The target is a single-stranded DNA-binding protein from Clostridiaceae.

Target sequence: MNKVLLIGRIVKTPELRHTTEKNIPYLKFILAVDREFKNINKDKETDFIQIALWGRIAESLVEHLEKGRLINVIGRLKVGSYEIQEGERKYYAEIIAEQINFLDFKKEEKTN

Starting minibinder: GLSPQEAFDRIFQRAIDKIPKKYLPKALDAFVTGDDDGLSPEEMEAYLEILDAKYEAFAVSDEIANQ

All structures and binding effects described here are computed predictions, and none has been measured.

The first variant changes binder Glu56 to Ser, in helix 3. The glutamate lies against target Thr19, Glu21 and Lys22, hydrogen bonding to the threonine and to the backbone of the other two. The variant's predicted grip on the target is far looser than before, so the starting design remains the current lead. No reliable bound pose emerges, probably because serine is too short to reach the same partners.

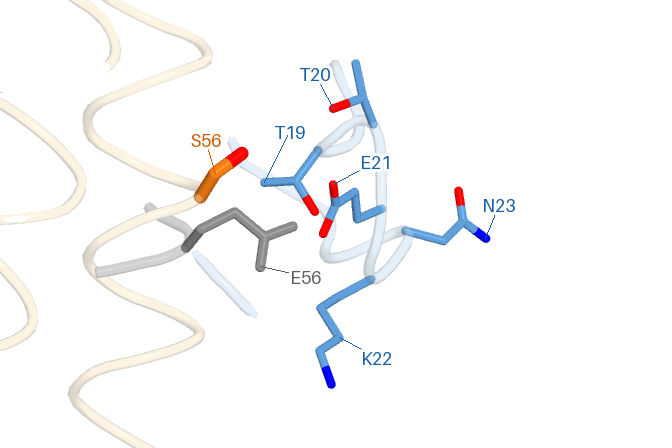
Binder Glu56 to Ser beside target Thr19 through Asn23, with the old side chain in gray, the new one in orange and target residues in blue. Dashes in these pictures mark polar contacts in a single prediction; the text goes by what most predictions agree on, which may be fewer bonds.

Binder Tyr47 to Ile replaces a helix 3 ring that only grazes target Lys28. Against the target, this makes for a worse predicted binder. The isoleucine finds no lasting contact. So small a loss hardly explains the result, though the tyrosine may also support the binder's own fold.

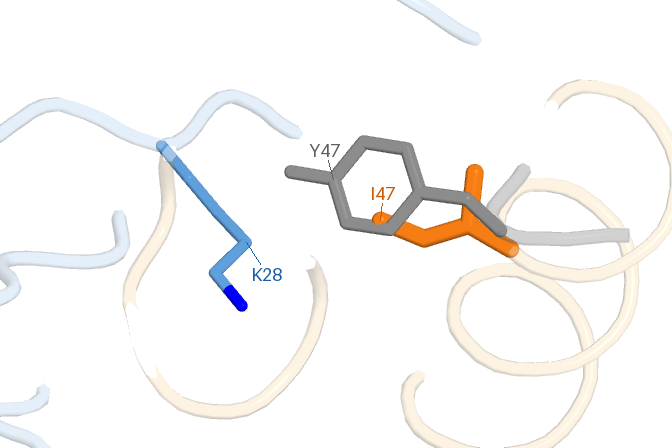
Binder Tyr47 to Ile, with target Lys28.

The next variant pairs binder Phe8 to Thr, in helix 1, with Asp62 to Ser, in helix 3. The original residues rest against target Lys78 and Trp54, respectively. With these mutations, predicted binding weakens. Thr8 makes no stable contact and Ser62 only brushes the tryptophan, although binder Tyr55 picks up target Lys28. Reduced packing is a plausible cause, but neither mutation can be blamed alone.

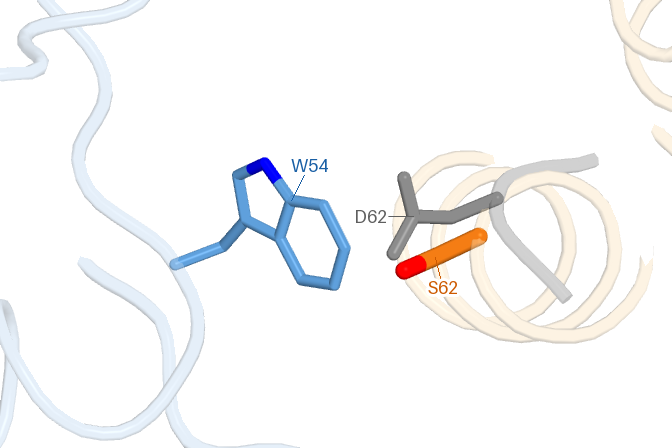
Binder Asp62 to Ser, with target Trp54.

Binder Phe31 to Tyr adds a hydroxyl to a helix 2 residue whose ring meets target Tyr92 and whose backbone hydrogen bonds to target Gln50. For this variant, the computed affinity declines. The ring stays on the target tyrosine, but the backbone bond moves to target Lys28. Making room for the hydroxyl may nudge helix 2 into a less favorable position.

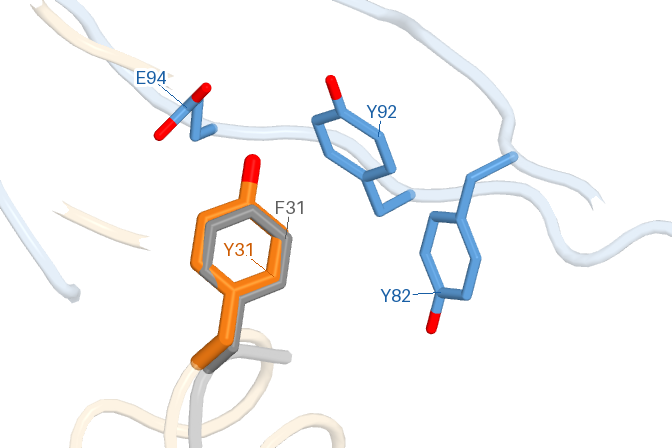
Binder Phe31 to Tyr, with target Tyr82, Tyr92 and Glu94.

Binder Leu28 to Ile, in helix 2, comes with Glu63 to Val, in helix 3. The leucine sits against target Tyr82 and Ile84, while the glutamate skims target Lys22. The variant's modelled grip is looser than before. Ile28 keeps target Tyr82 but loses Ile84, and Val63 has no consistent partner. Both new side chains branch close to the backbone, which helices tend to disfavor, so the cost could lie in helix stability as well as packing.

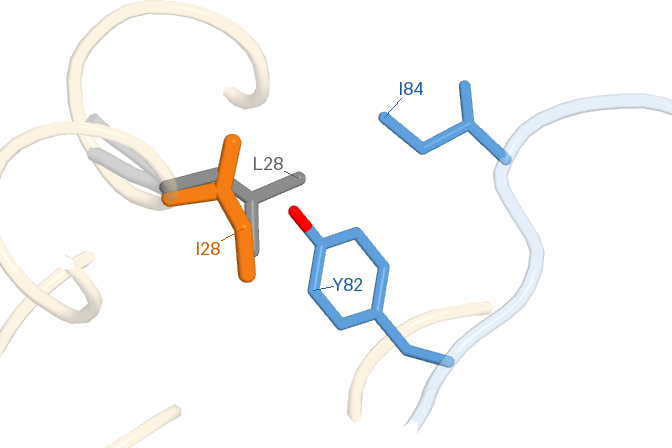
Binder Leu28 to Ile, with target Tyr82 and Ile84.

Binder Phe8 to Asp puts a negative charge where the ring leans on target Lys78. Against the target, this makes for an essentially unchanged binder in the prediction, and the current lead stays. Asp8 forms a salt bridge with that lysine. Elsewhere, binder Phe31 and Tyr55 gain contacts with target Lys28, and binder Lys54 shifts its packing from target Glu94 to Tyr92. Charge pairing and these adjustments appear to compensate for the missing ring.

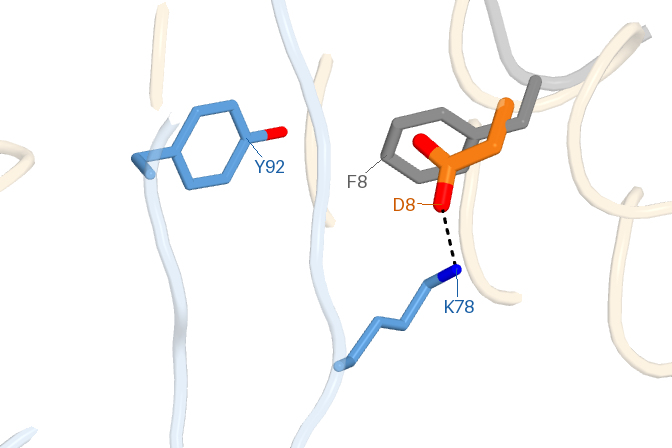
Binder Phe8 to Asp, with target Lys78 and Tyr92.

Binder Phe8 to Leu alters the same contact with target Lys78, this time alongside Ser61 to Ala, at a helix 3 position with no regular target partner. With both mutations, predicted binding improves, and the variant becomes the current lead. Leu8 only grazes the lysine, Ala61 stays out of contact, and binder Tyr55 loses its packing against target Ala52. The contacts do not explain the gain. Both new residues favor helices and might steady the binder, but their contributions cannot be separated.

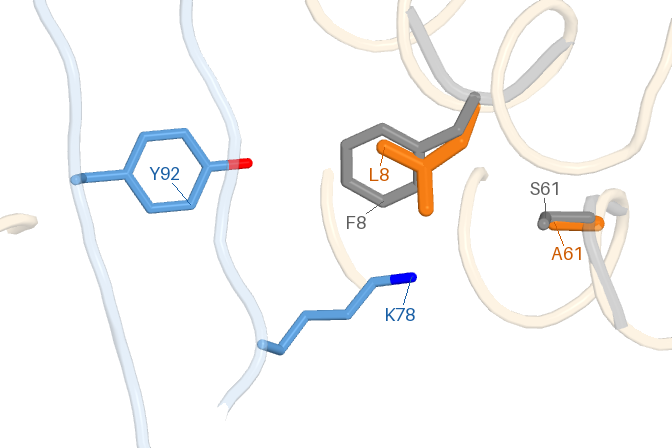
Binder Phe8 to Leu and Ser61 to Ala, with target Lys78 and Tyr92.

Binder Glu56 to Met and Glu63 to Tyr are tried together. In the current lead, Glu56 hydrogen bonds to the target segment from Thr19 to Lys22, and Glu63 forms a salt bridge with target Lys22. The variant's expected grip is far looser than before, and its placement on the target becomes uncertain. Methionine has length but cannot reproduce a carboxylate's hydrogen bonds. That fits the earlier serine result, although removing the charge at position 63 may also contribute.

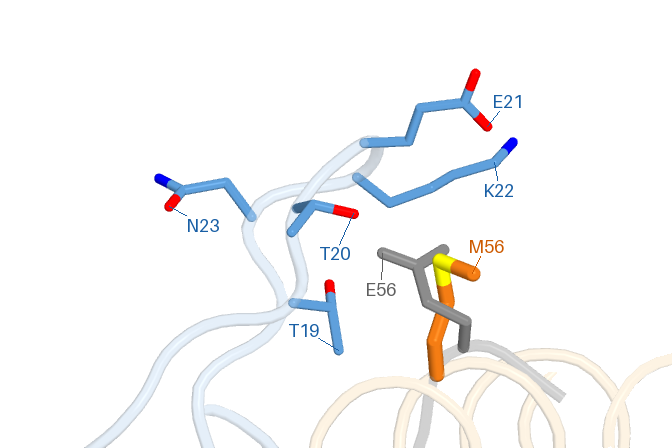
Binder Glu56 to Met, with target Thr19 through Asn23.

Binder Phe12 to Leu is combined with Ala57 to Gly. The helix 1 phenylalanine touches target Tyr82 and Tyr92, while the helix 3 alanine has no persistent contact. Against the target, the pair makes for a better predicted binder and is carried into the current lead. Leu12 retains target Tyr92, and binder Phe31 and Val32 take over the packing against target Tyr82. The smaller side chain may let helix 2 settle onto that ring. Gly57 still has no partner, but an indirect effect cannot be excluded.

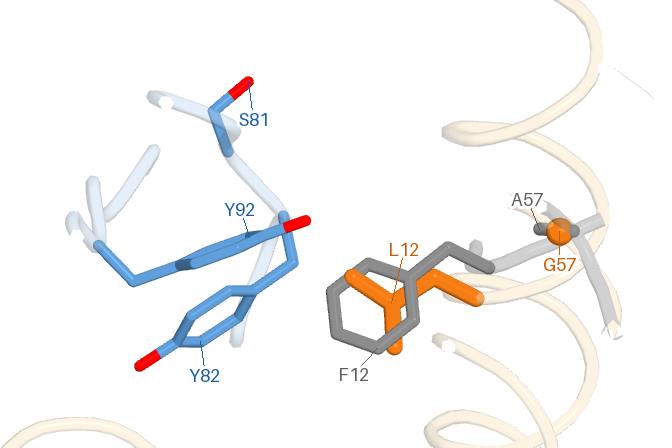
Binder Phe12 to Leu and Ala57 to Gly, with target Ser81, Tyr82 and Tyr92.

Another variant joins binder Gln13 to Phe with Phe58 to Gly. Gln13, in helix 1, lies against target Glu83 and hydrogen bonds to its backbone, while Phe58, in helix 3, contacts target Trp54, Lys78 and Ile96. With these mutations, modelled binding weakens sharply. Phe13 and Gly58 keep only glancing contacts with target Glu83 and Trp54, respectively. Binder Gln5 also loses its hydrogen bond to target Lys78, and binder Leu12 leaves target Tyr92. Removing a polar anchor while emptying a hydrophobic patch probably loosens both helices.

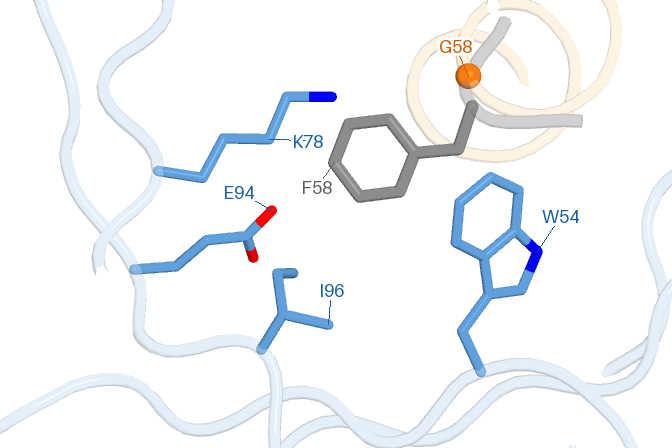
Binder Phe58 to Gly, with target Trp54, Lys78, Glu94 and Ile96.

Binder Leu8 to Met and Asp62 to Glu each lengthen a side chain. The leucine lightly touches target Lys78 and Tyr92, and the aspartate rests on target Trp54. For this variant, the predicted affinity holds about steady, and neither mutation is kept. Met8 packs more fully against the lysine, and Glu62 preserves the tryptophan contact. The extra reach seems to add little when the chemistry stays similar.

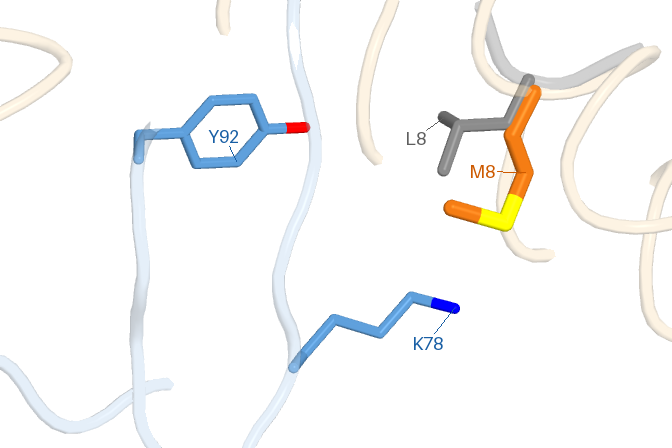
Binder Leu8 to Met, with target Lys78 and Tyr92.

Binder Phe58 to Met swaps the ring that meets target Trp54, Lys78 and Ile96 for a flexible hydrophobic chain. The variant's computed grip is tighter than before, and it becomes the current lead. Met58 packs against only the tryptophan, so broader contact is not the explanation. Methionine may fit there more comfortably than a rigid ring while supplying nonpolar bulk that glycine lacks.

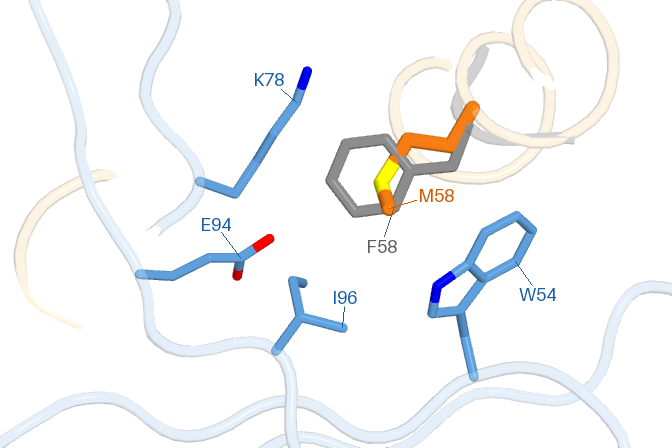
Binder Phe58 to Met, with target Trp54, Lys78, Glu94 and Ile96.

Binder Lys54 to Asp reverses the charge of a helix 3 residue that lies along target Tyr92 and forms a salt bridge with target Glu94. Against the target, this is predicted to make for a worse binder. Asp54 pairs with target Lys78 but sits near the negative Glu94, and the pose shifts. Helix 1 gains hydrogen bonds to the target backbone at Val79 and Ser81, while binder Gln5, Phe31 and Asp36 lose their links to target Lys78, Tyr82 and Lys12, respectively. Charge repulsion likely drives the rearrangement.

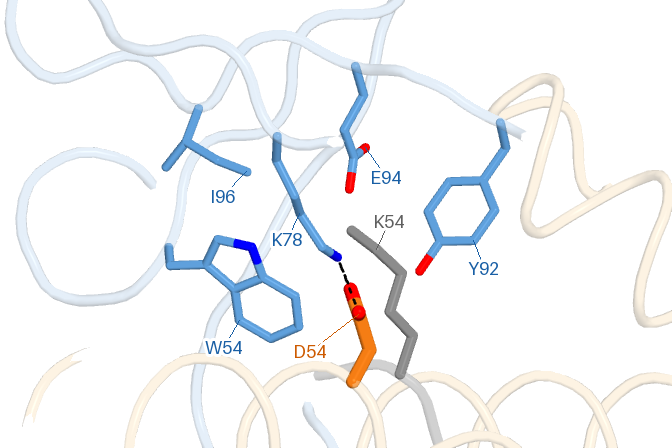
Binder Lys54 to Asp, with target Trp54, Lys78, Tyr92, Glu94 and Ile96.

Binder Gln5 to Glu and Leu8 to Tyr both fall in helix 1. The glutamine hydrogen bonds to target Lys78, and the leucine skims target Lys78 and Tyr92. With this pair, expected binding weakens. Tyr8 packs against the lysine and hydrogen bonds to target Tyr92, but Glu5 finds no stable partner despite its charge. Binder Val32 and Met58 gain packing, whereas binder Lys54 leaves target Tyr92, and binder Tyr55 and Glu56 lose hydrogen bonds to target Glu94 and Thr20. These losses apparently outweigh the gains.

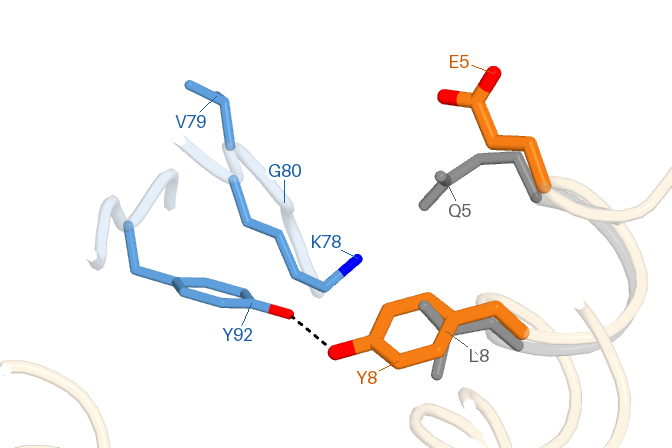
Binder Leu8 to Tyr and Gln5 to Glu, with target Lys78, Val79, Gly80 and Tyr92.

Binder Asp52 to Gln accompanies Asp62 to Ile in helix 3. Asp52 sits against target Thr19 and hydrogen bonds to the side chain and backbone of target Thr20, while Asp62 meets target Trp54. For this variant, the predicted affinity declines steeply, leaving no dependable pose. The longer, neutral glutamine may disrupt the bonding to the threonine, though the isoleucine could share responsibility.

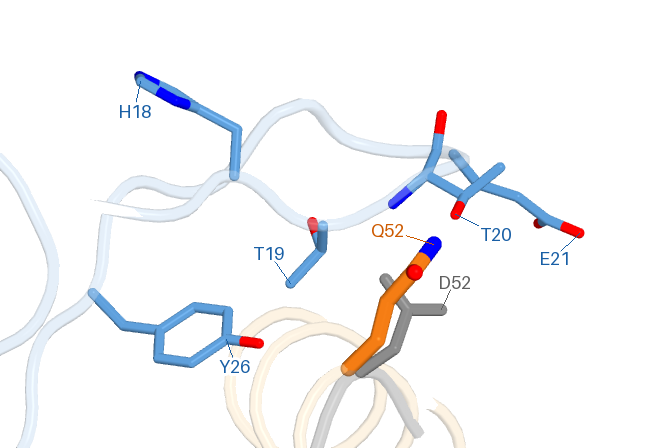
Binder Asp52 to Gln, overlaid on the current lead's pose, with target His18 through Glu21 and Tyr26.

Binder Asp9 to Lys and Glu63 to Gln make the surface more positive. Asp9, in helix 1, just reaches target Ser81, and Glu63 pairs with target Lys22. The variant's modelled grip is far looser than before, and no bound arrangement can be assigned with confidence. Losing the salt bridge and weakening the attraction to the target's lysines are both plausible causes.

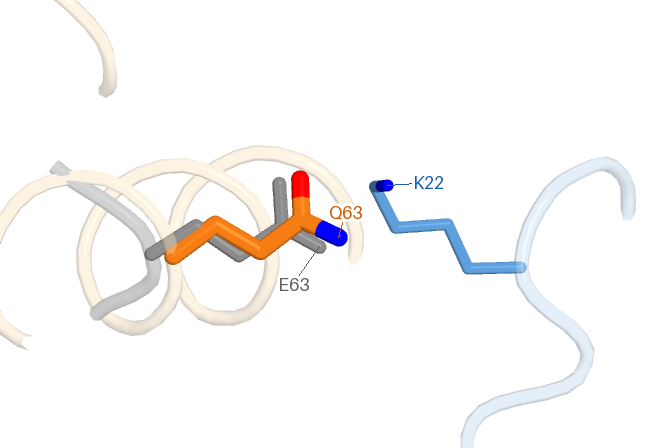
Binder Glu63 to Gln, overlaid on the current lead's pose, with target Lys22.

Binder Asp9 to Pro and Leu12 to Thr change the residues that brush target Ser81 and rest on target Tyr92. Against the target, they make for a far worse predicted binder. Neither new residue holds a contact, and binder Gln5, Lys54 and Tyr55 lose interactions with target Lys78, Tyr92 and Glu94, respectively. Binder Val32 and Gly34 do pick up target Tyr92 and Gln50. Proline may distort helix 1, and threonine offers the tyrosine less hydrophobic surface.

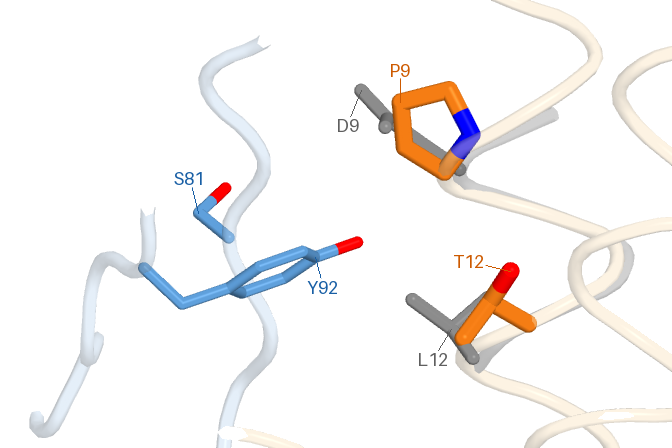
Binder Leu12 to Thr and Asp9 to Pro, with target Ser81 and Tyr92.

The best design overall carries Phe8 to Leu, Phe12 to Leu, Ala57 to Gly, Phe58 to Met and Ser61 to Ala. It is predicted to bind far better than the starting design, with a confidently modelled interface.

Final sequence: GLSPQEALDRILQRAIDKIPKKYLPKALDAFVTGDDDGLSPEEMEAYLEILDAKYEGMAVADEIANQ

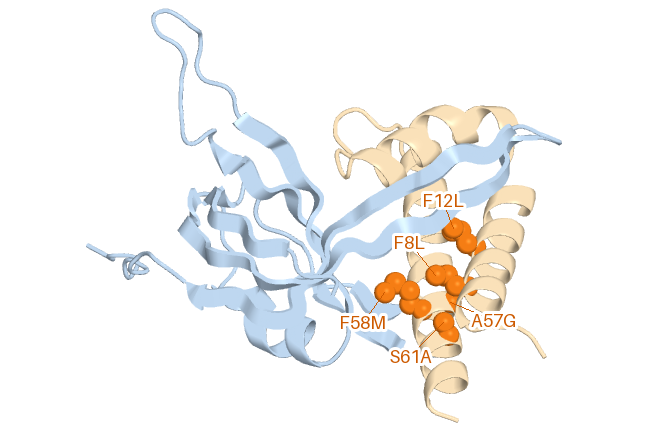
The whole final complex, with the target in pale blue, the binder in pale orange and side chains that differ from the start as orange spheres.

The predictions favor a binder that presents acidic side chains to the target segment from Thr19 to Lys22. Binder Glu56 has the clearest support, while the evidence for Asp52 and Glu63 comes from paired mutations. They also favor a positive residue at binder position 54, opposite target Glu94, and appear to favor glutamines at positions 5 and 13 for hydrogen bonds to target Lys78 and Glu83. Binder Asp36 and Asp37 pair with target Lys12, although their importance is untested.

On the target's aromatic surface, the predictions favor well-fitted hydrophobic side chains. Binder Leu12, Leu28, Phe31 and Val32 cover target Tyr82 and Tyr92, while binder Met58 and the untested Tyr55 lie against target Trp54. Binder position 8 accepts several chemistries and needs no ring. The changes to avoid, on these predictions, are removing the acidic anchors, placing a negative charge beside target Glu94, adding a hydroxyl to binder Phe31 and replacing binder Tyr47 with isoleucine. Paired mutations also caution against glycine at position 58, proline in helix 1 and side chains that branch near the backbone at helical contact positions.